The target is bacterial ribulose-phosphate 3-epimerase.

Target sequence: MSNNIYIAPSILSANFAKLGEEVADVERGGADWLHVDVMDGHFVPNLTFGPLVLQAIAPQTKLPLDVHLMIEKPEEYIPAFAKAGAHLITVHAEACVHLHRVLHLIKEQGVKAGVAINPATPASAVREVLEDVDLVLVMTVNPGFGGQAFIPGTLRKIRQLKAWKDELGLTDLRIEVDGGIAAATAPLVVEAGADVLVAGNAVFGQADRRAAMAEIRESLIGLA

Starting binder sequence: SVLEKILDYLLNDFKNGKVTPEEFLGTHAWLRMMAYRHASGKEKREIDRLHDRYYRMFEKAAQ

All structures and binding effects described here are computed, and only experiments could confirm them.

## Trial 1: His38 to asparagine

The binder receives asparagine in place of His38, a loop residue that rests against the target's Asn15. The modelled interaction gets weaker, and the starting design remains the parent. Asparagine still reaches Asn15, but its small amide probably offers less packing surface than the ring.

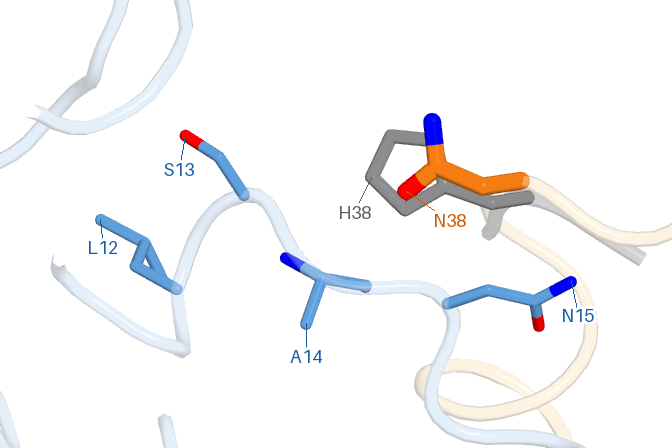
Asparagine (orange) in place of binder His38 (gray), with target residues Leu12 to Asn15 (blue). Throughout, dashed lines are the polar contacts of just the one model drawn; a bond that most other predictions lack is treated as absent in the text.

## Trial 2: Tyr9 to leucine

This trial puts leucine in place of Tyr9, which lies against the target's Gln55 and Ala56 from the binder's first helix. The mutation is predicted to be harmless but is not kept. Leucine touches only Gln55, which suggests that partial hydrophobic cover of this target helix is enough.

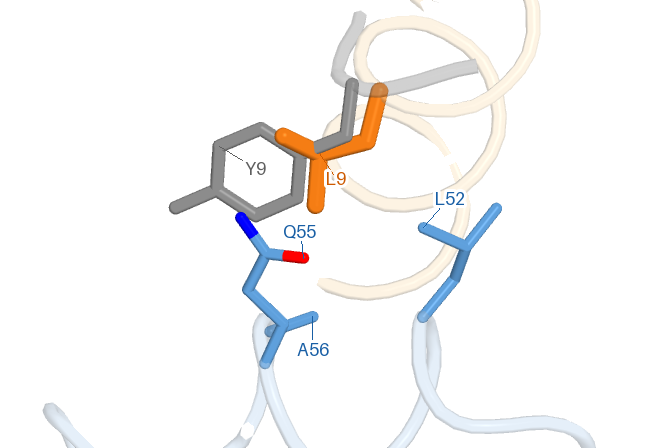
Leucine in place of binder Tyr9, with target Leu52, Gln55 and Ala56.

## Trial 3: Val2 to tryptophan

Val2, in the binder's first helix, contacts the target's Leu19 and Ile57. With tryptophan in its place, the design is predicted to bind far worse and is discarded. No reliable binding arrangement emerges, possibly because the indole is too bulky for the space valine fills.

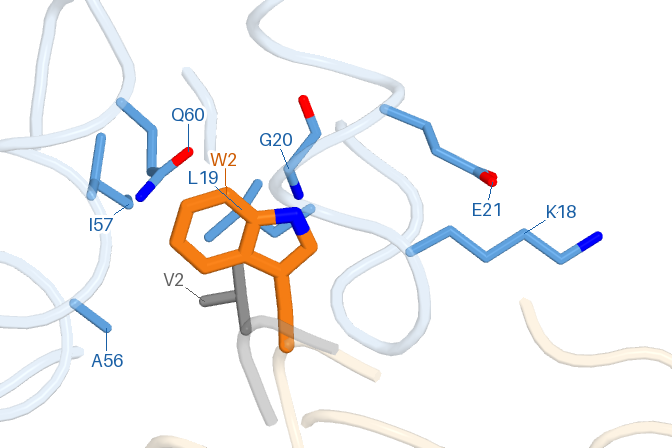
Tryptophan in place of binder Val2, with target residues including Leu19, Gly20 and Ile57.

## Trial 4: Val2 to leucine

Next comes leucine in place of Val2, at the same contact with target Leu19 and Ile57. The modelled interaction weakens, so valine stays. Leucine keeps both partners and also reaches the target's Gly20 and Ala56. As with tryptophan, extra bulk may spoil the fit, even though it touches more of the target.

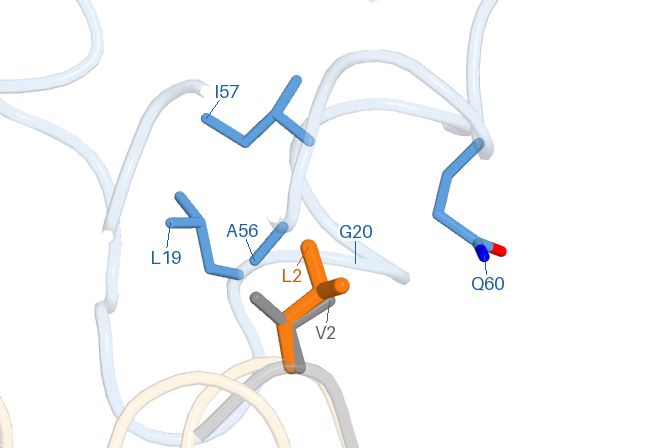
Leucine in place of binder Val2, with target Leu19, Gly20, Ala56 and Ile57.

## Trial 5: Glu43 to lysine

The binder's third helix takes lysine in place of Glu43, which hydrogen-bonds to the target's Asn15. This is predicted to be very harmful and is rejected. The binder's placement becomes uncertain. Lysine cannot accept a hydrogen bond, and its positive charge may be repelled by the target's nearby Lys18.

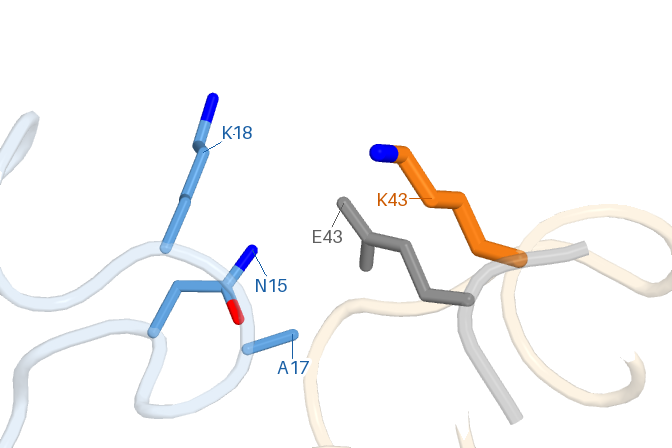
Lysine in place of binder Glu43, with target Asn15, Ala17 and Lys18.

## Trial 6: His38 to tyrosine

The mutation is tyrosine in place of His38, the binder's loop contact with target Asn15. The modelled interaction gets stronger, and this design becomes the parent. Tyrosine spreads across the target's Ser13, Ala14 and Asn15, while binder Ala35 gains contact with target Phe16. Together with the asparagine result, this suggests that the site rewards a broad ring.

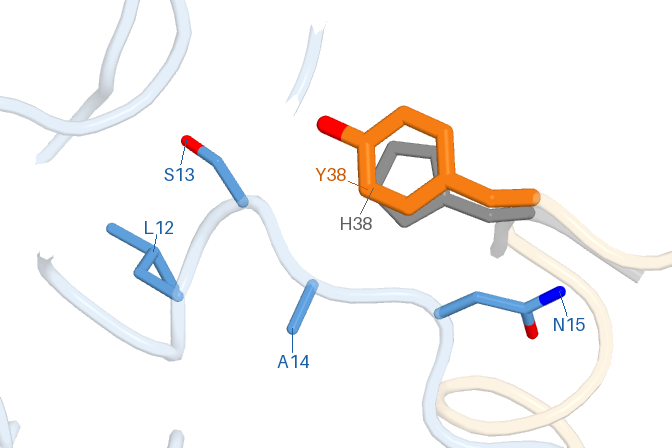
Tyrosine in place of binder His38, with target Leu12 to Asn15.

## Trial 7: Met34 to lysine

In the binder's second helix, Met34 sits against the target's Phe16 and Phe49. Lysine in its place is predicted to be harmful, and the parent stands. Lysine keeps Phe16 and hydrogen-bonds to the backbone of target Leu12, but loses Phe49. Binder Trp30 also loses its contacts with target Leu47 and Thr48. The new bond probably cannot repay the cost of putting a charge in an aromatic patch.

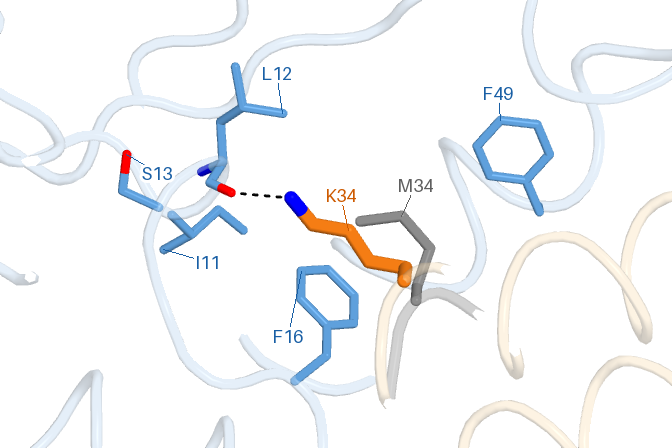
Lysine in place of binder Met34, with target residues including Leu12, Phe16 and Phe49.

## Trial 8: Arg56 to glutamate

Here the third helix carries glutamate in place of Arg56, which has no lasting contact with the target. Predicted binding is essentially unchanged, and the mutation is dropped. Glutamate also stays clear of the target, which likely explains the tolerance, although binder Ala35 loses touch with target Phe16.

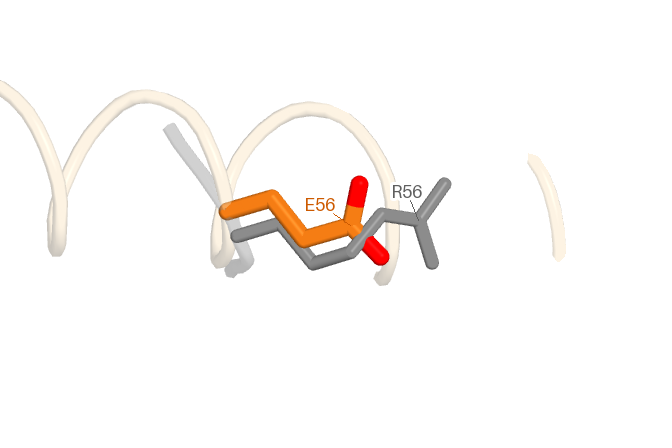
Glutamate in place of binder Arg56, with no target residue near enough to draw.

## Trial 9: Glu43 to aspartate

In the parent, Glu43 hydrogen-bonds to target Asn15 and leans on target Ala17. With aspartate in its place, the design is predicted to bind worse and is set aside. Aspartate forms a salt bridge with the target's Lys18 but gives up both earlier contacts, and binder Ala35 shifts from target Phe16 to Ala17. Negative charge alone seems insufficient without glutamate's reach.

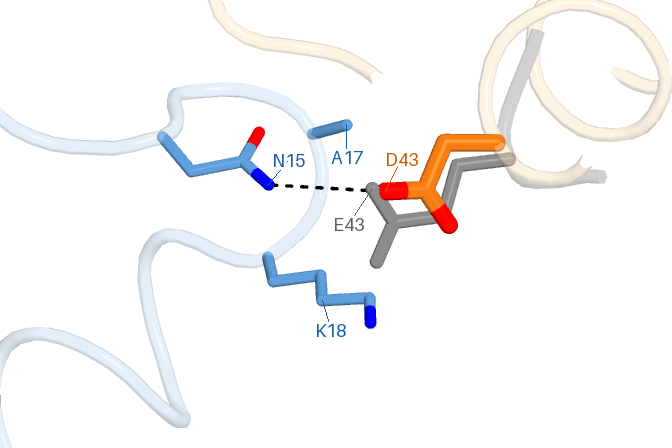
Aspartate in place of binder Glu43, with target Asn15, Ala17 and Lys18.

## Trial 10: Lys5 to arginine

The first helix receives arginine in place of Lys5, which only grazes the target's Ala56 and Gln60. The modelled interaction holds steady, and lysine is retained. Arginine settles against Ala56, but exchanging similar charges at the edge of the interface apparently matters little.

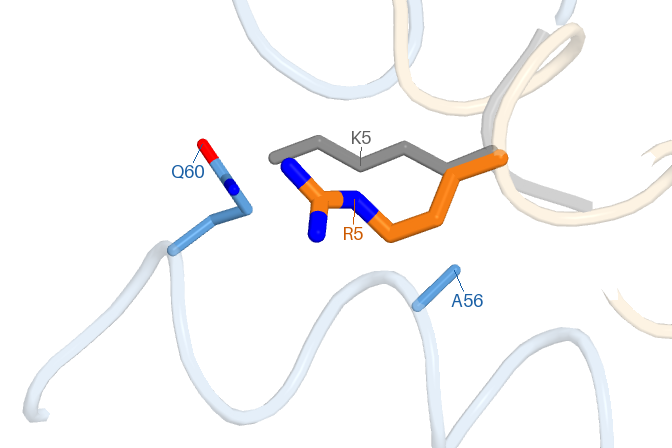
Arginine in place of binder Lys5, with target Ala56 and Gln60.

## Trial 11: Leu10 to tyrosine

This trial tests tyrosine in place of Leu10, a first-helix residue that meets the target's Leu52. The mutation is predicted to be harmful and is not adopted. Tyrosine still meets Leu52, and binder Val2 gains target Ala56, so the contacts do not explain the loss.

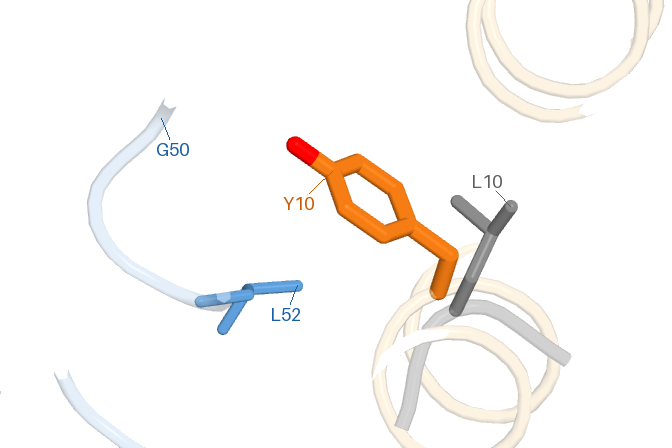
Tyrosine in place of binder Leu10, with target Gly50 and Leu52.

## Trial 12: Tyr9 to arginine

The parent's Tyr9 covers the target's Leu52, Gln55 and Ala56. Arginine in its place makes the modelled interaction much weaker, so tyrosine remains. The complex has no dependable predicted arrangement. Since leucine is tolerated here, the likely problem is charge on a largely nonpolar surface rather than loss of the ring.

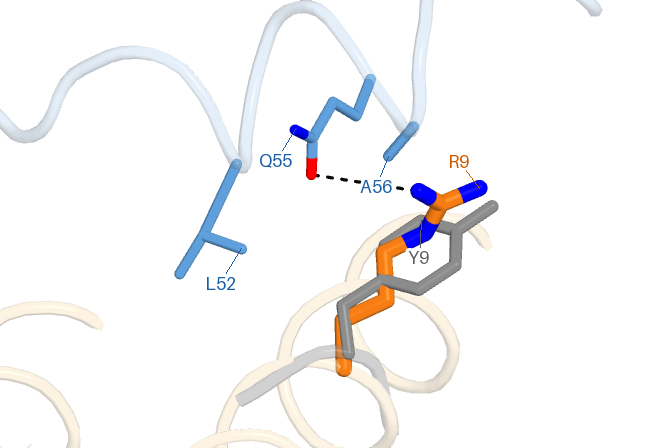
Arginine in place of binder Tyr9, with target Leu52, Gln55 and Ala56.

## Trial 13: Trp30 to asparagine

The second helix takes asparagine in place of Trp30, which lies against target Leu47 and Thr48 and hydrogen-bonds to the Leu47 backbone. The design is predicted to bind far better and becomes the parent. Asparagine still touches Leu47 but bonds to the Thr48 backbone instead, and binder Met34 gains contact with Thr48. A compact polar side chain may let the helix sit more comfortably against this target loop.

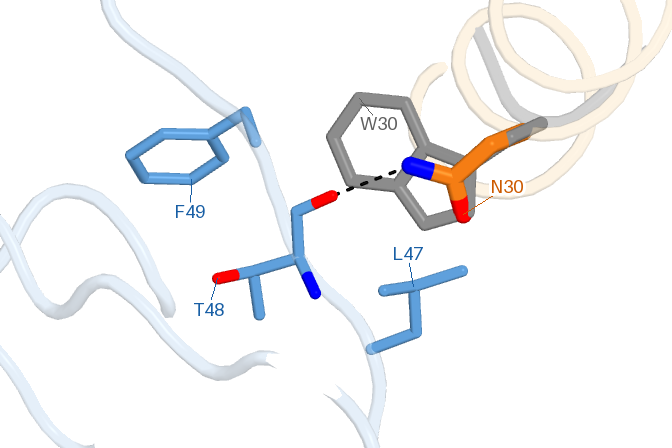
Asparagine in place of binder Trp30, with target Leu47, Thr48 and Phe49.

## Trial 14: Leu3 to phenylalanine

The binder's Leu3, in the first helix, just brushes target Phe16. Phenylalanine in its place is predicted to be neutral and is not carried forward. The ring makes equally marginal contact, so it probably adds little buried surface, and binder Tyr9 loses target Leu52.

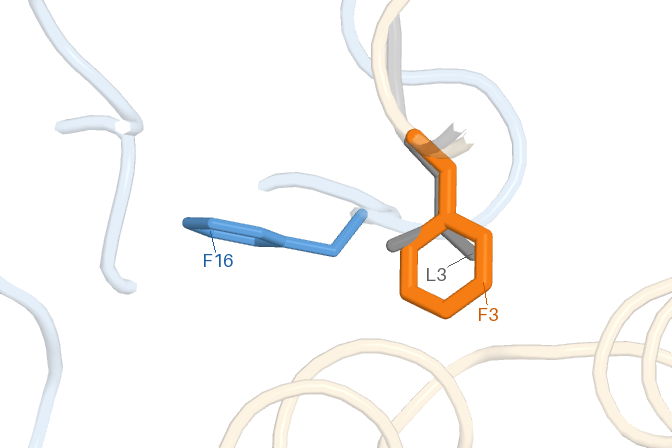
Phenylalanine in place of binder Leu3, with target Phe16.

## Trial 15: Ile47 to valine

The third helix carries valine in place of Ile47, which rests on the target's Ala17. This is predicted to be helpful, and the design becomes the parent. Valine keeps the Ala17 contact, while binder Ala35 gains it and binder Glu43 loses it. The shorter side chain may let the target loop nestle between the second and third helices.

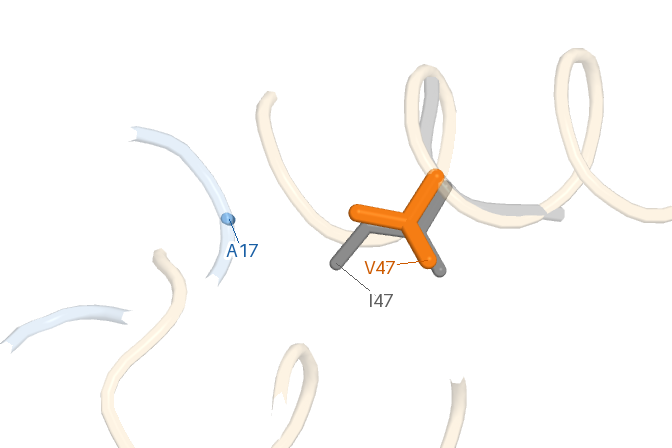
Valine in place of binder Ile47, with target Ala17.

## Trial 16: Asn30 to tryptophan

The mutation is tryptophan in place of Asn30, which touches target Leu47 and hydrogen-bonds to the Thr48 backbone. The modelled interaction gets weaker, so asparagine stays. Tryptophan contacts the target's Leu47, Thr48 and Phe49 and moves the hydrogen bond back to the Leu47 backbone. This reversal supports the inference that fit matters more here than contact area.

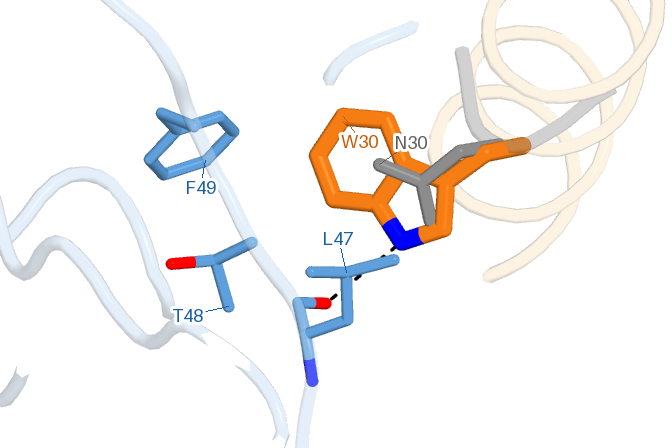
Tryptophan in place of binder Asn30, with target Leu47, Thr48 and Phe49.

## The best design

The best design carries tyrosine in place of His38, asparagine in place of Trp30 and valine in place of Ile47. It is predicted to bind far better than the starting design, with a confidently modelled interface.

Final binder sequence: SVLEKILDYLLNDFKNGKVTPEEFLGTHANLRMMAYRYASGKEKREVDRLHDRYYRMFEKAAQ

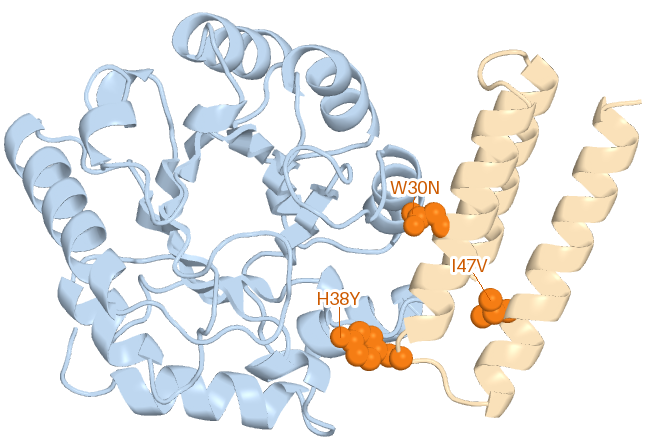
The final complex, with the target pale blue, the binder pale orange and the side chains that differ from the start as orange spheres.

## What the target wants from a binder

Along the binder's first helix, the predictions favor uncharged, closely fitting side chains. Val2 sits against target Leu19 and Gly20, where larger residues fare worse. Ile6, which is not varied, covers target Leu52, Val53 and Ala56. Position 9 accepts tyrosine or leucine but not arginine, and position 10 prefers leucine to tyrosine against target Leu52.

Against the target's loops, the predictions favor asparagine at binder position 30 for the Thr48 backbone, nonpolar methionine at 34 for Phe16 and Phe49, and a broad tyrosine ring at 38 across Ser13 to Asn15. Binder Ala35 and a compact Val47 flank target Ala17. Position 43 calls for glutamate, which in the final model both hydrogen-bonds to target Asn15 and forms a salt bridge with Lys18.

Binder positions 3, 5 and 56 tolerate the mutations tried. The predictions argue against positive charge at 9, 34 and 43, against shortening Glu43, and against added bulk at 2 and 30, even when it brings extra contacts.